# Tuning a minibinder against HypA

A phenylalanine sits at one end of the binding site on the hydrogenase maturation factor HypA from Corynebacterium. It belongs to a strand whose backbone is open to pairing, with a helix lying alongside. The structures and binding outcomes described here all come from computational prediction, not measurement.

Target sequence: MHEVALSEQVAAVARRAAGGRRVHSVRLRIGALRQVVPEPLAYAWEFTTAGTSLDGATLDVEWVPGRLRCPAGHESLMQGEFDVHCPRCGEVARIIGGEEFTVVDLSVSDSSGSPDSTGRPAPEEDA

Starting binder, 64 residues: QYESEGSAELVLSDGTEFTATWRIRELRPEPGDDRPYTIPLELTLPGPPTDPAEAFALALEAFQ

Computed backbone of the complex, before any changes:
């Protein structure tokens, strides 16, 4: 639903963390229960990044399924949309996973075409 | 090599509180090596934020 706003903020995170380096991909971890739809997210990412320093960077999404734990302690993966019944005993289970929302990592290269983008001291921060 | 790990308690504009966590580890290649490499961030928002775009923006400010 907020795929464009999400894409804009992920892009801002990526640009900040990259510090002028070329970004090849951004990996995002999203739980199934966030109800983010993959194709709209992919389109939003292309829209957001086109013509910017992130142009051509891919968004790689790790989708995490919903996980359940029933009153008897059985853990299972959620089957289908919002089916919260334990497949072993039939009891209504609680959700214990599938709500992730994480920028996991970036793939970057130091050479954004020029070894000396000299106006960028931050990536060389006396680290 | 650059490492930063921590957490911050942040407040959205609607008053919602959340905790952002991060673990950043940067291993630079040798000078002249232009191959891609990975910067782990692990910038995580616990639970469902009411505005994920704002939550990411606040977390980004904090992880500096």
């Amino acid at each position: 639903m907020h795929e464009v706003a999400l894409s804009e903020q992920v892009a801002a995170v990526a640009r900040r963390a990259a510090g002028g380096r070329r970004v090849h991909s951004v990996r995002l971890r999203i739980g199934a229960l966030r109800q983010v739809v993959p194709e709209p997210l992919a389109y939003a990412w292309e829209f957001t990044t086109a013509g910017t320093s992130l142009d051509g960077a891919t968004l790689d999404v790790e989708w995490v399924p919903g996980r359940l734990r029933c009153p008897a302690g059985h853990e299972s993966l959620m089957q289908g949309e919002f089916d919260v019944h334990c497949p072993r005993c039939g009891e209504v289970a609680r959700i214990i996973g599938g709500e992730e929302f994480t920028v996991v990592d970036l793939s970057v290269s130091d050479s954004s075409g020029s070894p000396d983008s000299t106006g960028r001291p931050a990536p060389e921060e006396d680290a | 090599q650059y490492e930063s790990e921590g957490s911050a308690e942040l407040v959205l504009s609607d008053g919602t509180e959340f905790t952002a966590t991060w673990r950043i580890r940067e291993l630079r290649p040798e000078p002249g090596d232009d191959r891609p490499y990975t910067i782990p961030l692990e910038l995580t928002l616990p639970g469902p934020p009411t505005d994920p775009a704002e939550a990411f923006a606040l977390a980004l400010e904090a992880f500096q």

In the starting model, binder residues Y37 to L45 run along target residues F101 to V108, backbone to backbone. The binder's helix rests A53, F56 and L60 against the target's helix. Each trial mutates the current lead, the best design up to that point.

## 1. L43H

What happens when L43H puts histidine into the binder's pairing segment?

Prediction: The design ranks worse, and the start remains the current lead. L43 touches target V13 and hydrogen-bonds to the backbone of target V103. The mutant cannot be placed reliably, so its contacts are unknown. A polar ring probably suits this hydrophobic spot poorly.

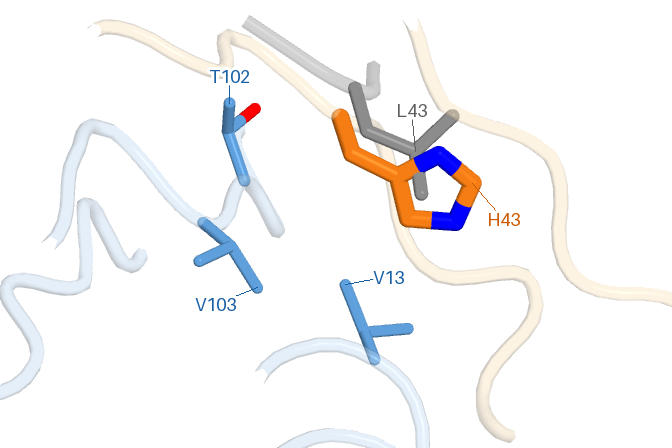
L43H near target V13, T102 and V103, with the old side chain gray, the new one orange and target residues blue. Throughout, dashed lines are the polar contacts of just the one model drawn; the description keeps to bonds found in a majority of the models.

## 2. P49F

How does the binder respond to P49F, in the loop before its helix?

Prediction: The modelled interface improves, and P49F is carried forward. Proline has no consistent target contact, and phenylalanine only grazes target R34. Some contacts elsewhere disappear, including the salt bridge from binder E42 to target R29, so the contacts do not explain the gain.

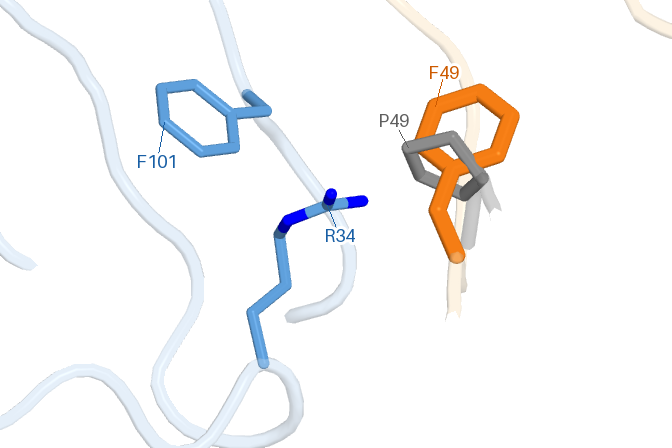
P49F with target R34 and F101.

## 3. I24M

Does I24M, on the binder's second strand, make a difference?

Prediction: The ranking is essentially unchanged, and I24 stays. Isoleucine rests against target A17, while the more flexible methionine finds no lasting partner. Elsewhere, binder E42 regains its salt bridge to target R29 and binder L45 again meets target F101, which may compensate.

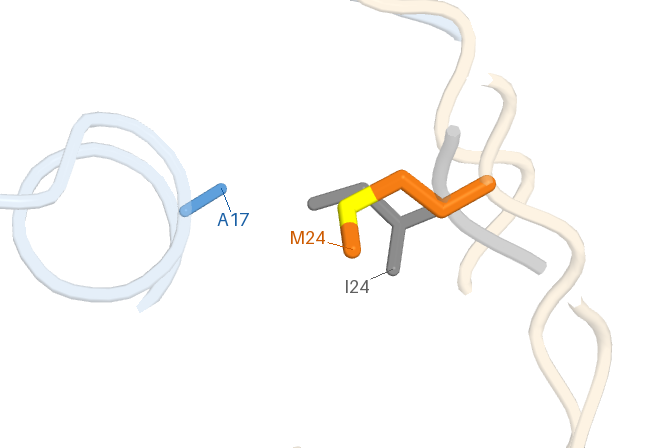
I24M beside target A17.

## 4. E42D and F63L

What if E42D shortens an acid in the pairing segment while F63L removes a ring from the helix?

Prediction: Predicted affinity holds about level, and neither mutation is kept. Aspartate preserves the hydrogen bonds to target V103 and V104, which use only backbone atoms. Leucine gives up F63's packing against target R16 and A17, while binder L41 picks up target L106.

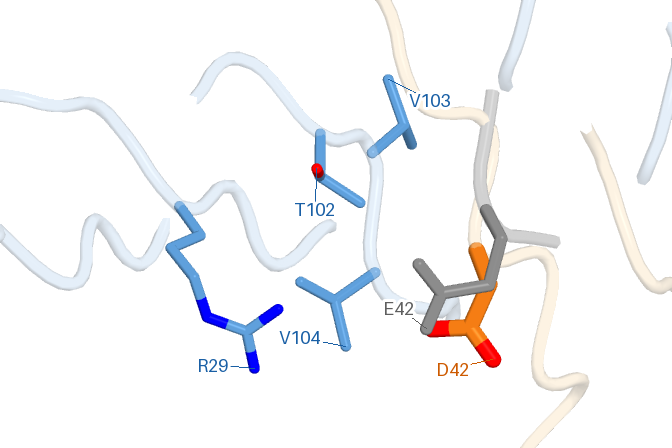
E42D with target R29, T102, V103 and V104.

## 5. I24D and T44Y

How do the strand mutations I24D and T44Y fare together?

Prediction: They bring a predicted loss and are dropped. Aspartate loses isoleucine's contact with target A17. Tyrosine trades threonine's hydrogen bond to target T102 for a faint touch on target F101 and T102. I24M also loses A17 without a net penalty, so the new charge or the missing hydrogen bond is a likelier cause.

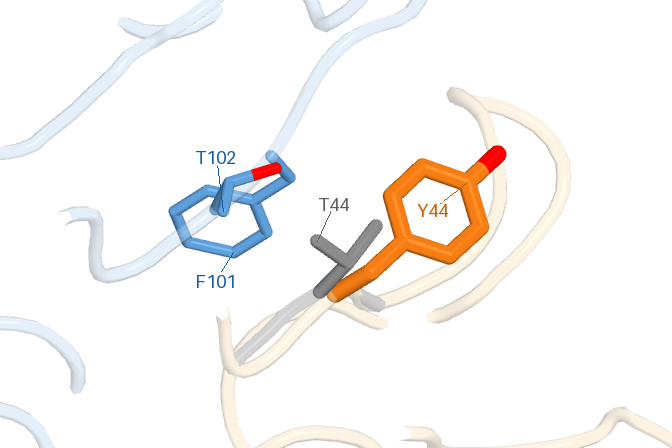
T44Y beside target F101 and T102.

## 6. D33H and Q64W

What follows from D33H in a loop and Q64W at the binder's C-terminus?

Prediction: The design ranks about the same, leaving the current lead in place. Histidine loses a marginal contact with target D110. Where glutamine hydrogen-bonds to target R16, tryptophan spreads over target V13, R16 and A17 and bonds to R16 through its backbone. Binder F63 loses its packing on that patch, so one ring may simply replace another.

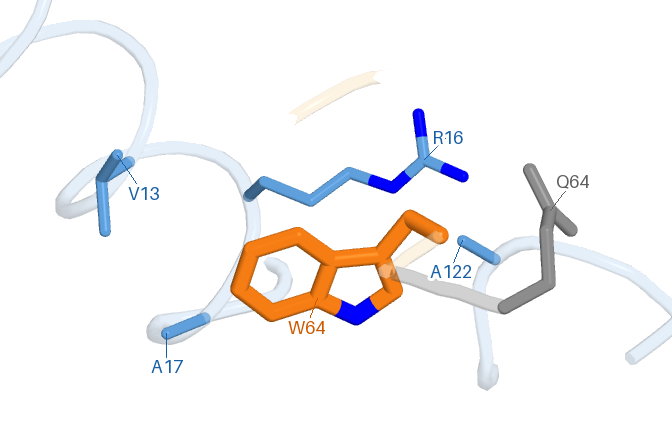
Q64W with target V13, R16, A17 and A122.

## 7. E26D and E42D

Does it matter if E26D and E42D each shorten an acidic side chain?

Prediction: Predicted affinity increases, and both mutations enter the current lead. Position 26 keeps its salt bridge to target R21, and position 42 its backbone bonds to target V103 and V104. Binder L41 shifts its packing from target V103 to L106. Aspartate has less flexibility to lose on binding, but the contacts offer no clear explanation.

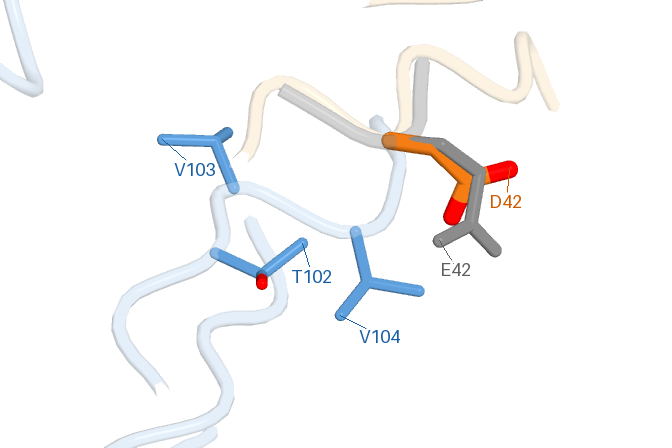
E42D near target T102, V103 and V104, with the old binder laid onto the new pose.

## 8. L45W and G47W

What do L45W and G47W do at the end of the pairing segment?

Prediction: The modelled interface deteriorates, so both are discarded. W45 still touches target F101 but lacks leucine's backbone hydrogen bonds to target F101 and R34. W47 reaches target E99, while binder P52 comes away from target F101. The large rings may pry this end of the pairing open.

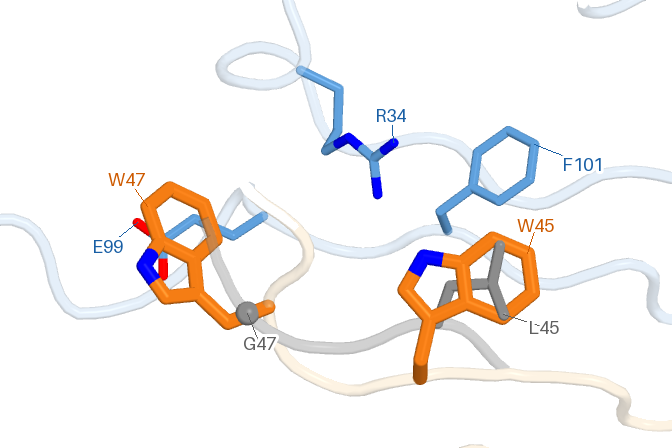
L45W and G47W with target R34, E99 and F101.

## 9. D51N and F56N

What happens when D51N and F56N place asparagines just before and within the binder's helix?

Prediction: There is little change in rank, and neither is adopted. F56 contacts target L6, Q9, V10, V13, F101 and V103, whereas N56 merely brushes target A12. Position 51 loses a faint contact with target H2. The binder shifts, bringing its P46 to target R34 and its P48 to target H2, which may offset the lost packing.

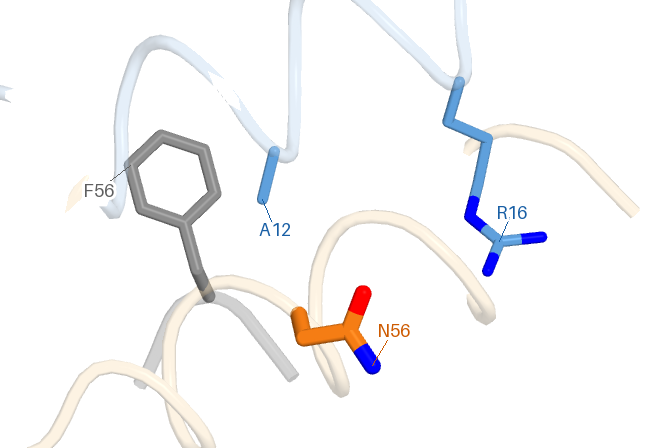
F56N near target A12 and R16, with the old binder laid onto the new pose.

## 10. D26E and I39W

How does the reversal D26E combine with I39W in the pairing segment?

Prediction: Predicted affinity decreases sharply, and the current lead stands. Position 26 keeps its salt bridge to target R21. W39 retains the backbone bond to target L106 and the packing on target V108, and also reaches R21. Binder L41 moves from target L106 to V103. Crowding by tryptophan is plausible, though these modest changes do not explain so large a loss.

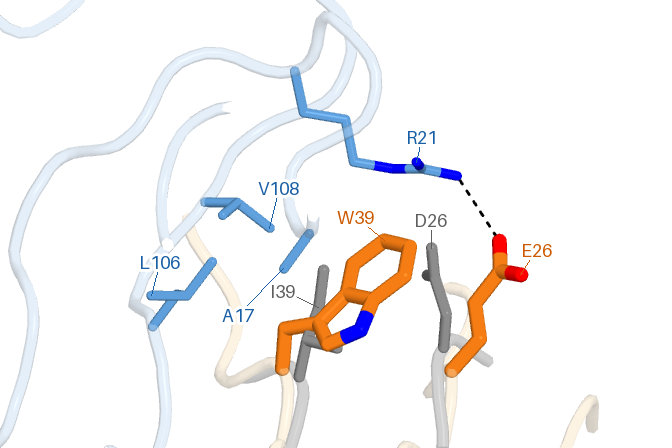
I39W and D26E with target A17, R21, L106 and V108.

## 11. Y2N and F63M

What if Y2N and F63M remove an aromatic ring near each end of the binder?

Prediction: The pair ranks better and is carried forward. Position 2 has no stable target contact before or after. Methionine gives up F63's packing on target V13 and its backbone bond to target R16. No new contact accounts for the gain, and neither mutation can be credited alone.

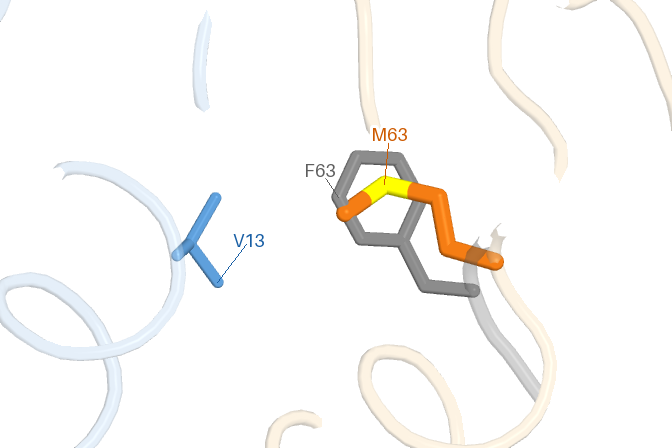
F63M beside target V13.

## 12. L41M and L43S

How does the middle of the pairing segment respond to L41M and L43S?

Prediction: The predicted loss is large, and both leucines stay. L41 lies against target A17 and L106, and L43 against target V13 and V103, while their backbones pair with the target strand. The mutant has no dependable pose. As with L43H, a polar residue at 43 probably undermines hydrophobic packing, although L41M may contribute.

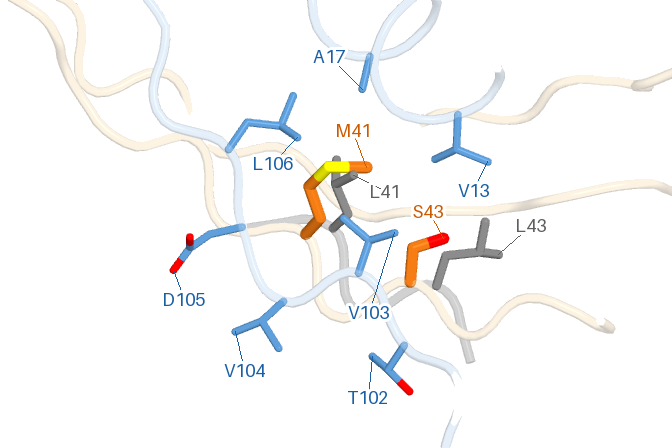
L41M and L43S with target V13, A17 and T102 through L106.

## 13. A53M and F56W

What comes of enlarging the helix face with A53M and F56W?

Prediction: The design ranks far worse and is set aside. Methionine keeps alanine's contact with target A5 and adds target Q9. Tryptophan holds target Q9, F101 and V103 but exchanges L6 and V10 for V13. Binder L43 also loses its packing on target V103, suggesting that the added bulk disturbs the neighbouring strand's fit.

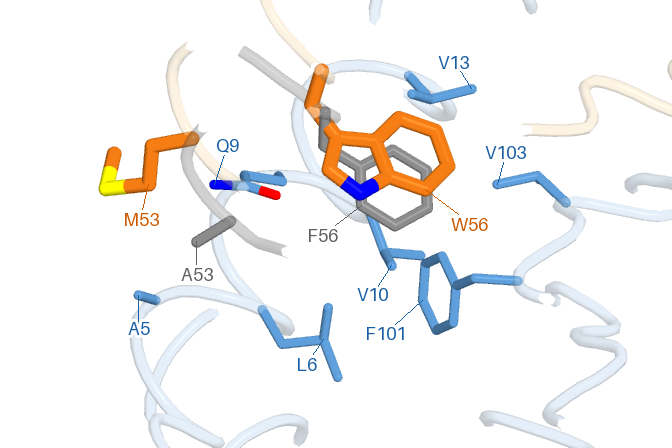
F56W and A53M with target A5, L6, Q9, V10, V13, F101 and V103.

## 14. T38F and P46S

What is the effect of T38F and P46S, toward opposite ends of the pairing segment?

Prediction: A predicted gain puts both into the current lead. Phenylalanine keeps threonine's contact with target D105 and extends to target S107. Serine, like proline, only skims target R34. Binder L41 gains packing on target V103, and binder L45 on target F101, though L45 loses its bond to R34. The ring's broader coverage may help, but its effect is not isolated.

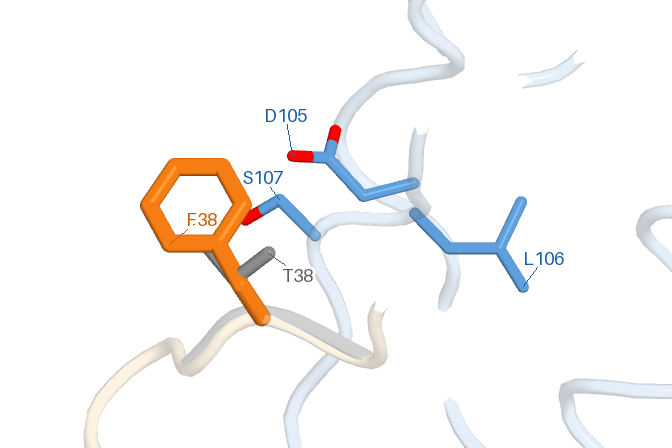
T38F with target D105, L106 and S107.

## 15. P40R and D42E

What if P40R adds a positive charge while D42E restores glutamate?

Prediction: Predicted affinity decreases, and neither is retained. Position 40 stays in light contact with target V104 and D105, and position 42 keeps its backbone bonds. The contacts leave the loss unexplained. Proline may help hold the segment in shape, or aspartate may suit position 42 in this setting.

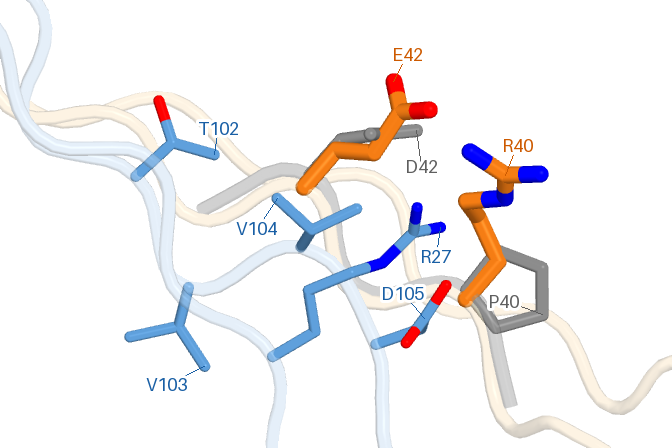
D42E and P40R with target R27 and T102 through D105.

## 16. I39Y and L41V

How does the design fare when I39Y enlarges one side chain and L41V shrinks its neighbour?

Prediction: The modelled interface deteriorates markedly, so the pair is rejected. Tyrosine adds packing on target A17, R21 and L106, plus a hydrogen bond to A17's backbone. Valine loses target A17 and gains D105, while binder L43 stops packing against target V103. As with I39W, a large ring may disrupt the aliphatic fit, but each comes with a second mutation.

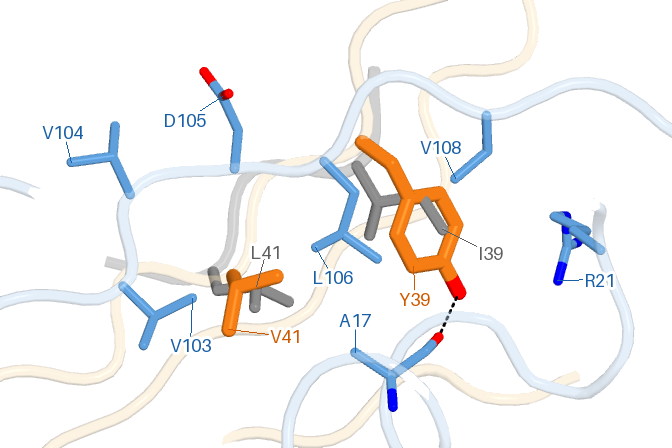
L41V and I39Y with target A17, R21, V103 through L106, and V108.

## 17. Y37L and P52V

What changes with Y37L in the pairing segment and P52V in the helix?

Prediction: Predicted affinity is about the same, and the current lead is retained. Leucine keeps the backbone bond to target V108 but loses tyrosine's packing there and its hydrogen bond to target R21. Valine keeps proline's contact with target F101 and adds target L6 and R34. These and other shifting contacts may cancel out.

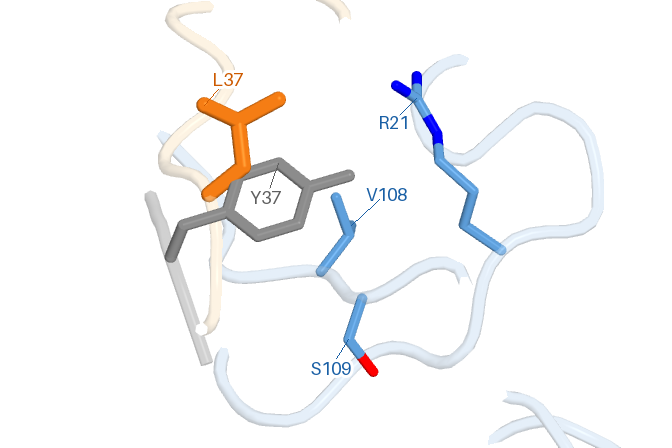
Y37L with target R21, V108 and S109.

## The resulting design

The best design comes from trial 14 and ranks far better than the start, with a confidently predicted interface. It carries Y2N, E26D, T38F, E42D, P46S, P49F and F63M.

Final sequence: QNESEGSAELVLSDGTEFTATWRIRDLRPEPGDDRPYFIPLDLTLSGPFTDPAEAFALALEAMQ

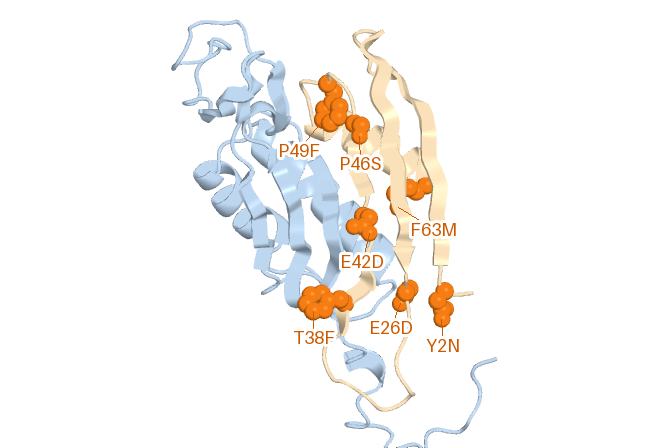
The final complex, with the target pale blue, the binder pale orange and side chains that differ from the start as orange spheres.

## What HypA wants from a binder

The predictions favor a binder that pairs its backbone with target F101 to V108 and covers the adjacent hydrophobic surface with medium-sized aliphatic side chains. Binder I39 meets target V108, L41 meets target A17, V103 and L106, L43 meets target V13 and V103, and L45 meets target F101.

Around this core, the favored design has an aromatic F38 over target D105 and S107, a small polar T44 bonded to target T102, and an acidic D26 opposite target R21. It also has P40 and D42 in the pairing segment. F49, the only gain isolated to one mutation, lies against target R34 and F101 in the final model. A small A53 and hydrophobic F56 and L60 face the target helix, although a variant lacking the F56 ring holds its rank in a shifted pose.

The predictions disfavor polar residues at binder position 43, large rings at 39, and added bulk at 45 and 47 or at 53 and 56. Most of that evidence comes from paired mutations, so individual blame is uncertain. Overall, they favor preserving the backbone pairing and its close aliphatic fit over reaching for extra contacts in the core.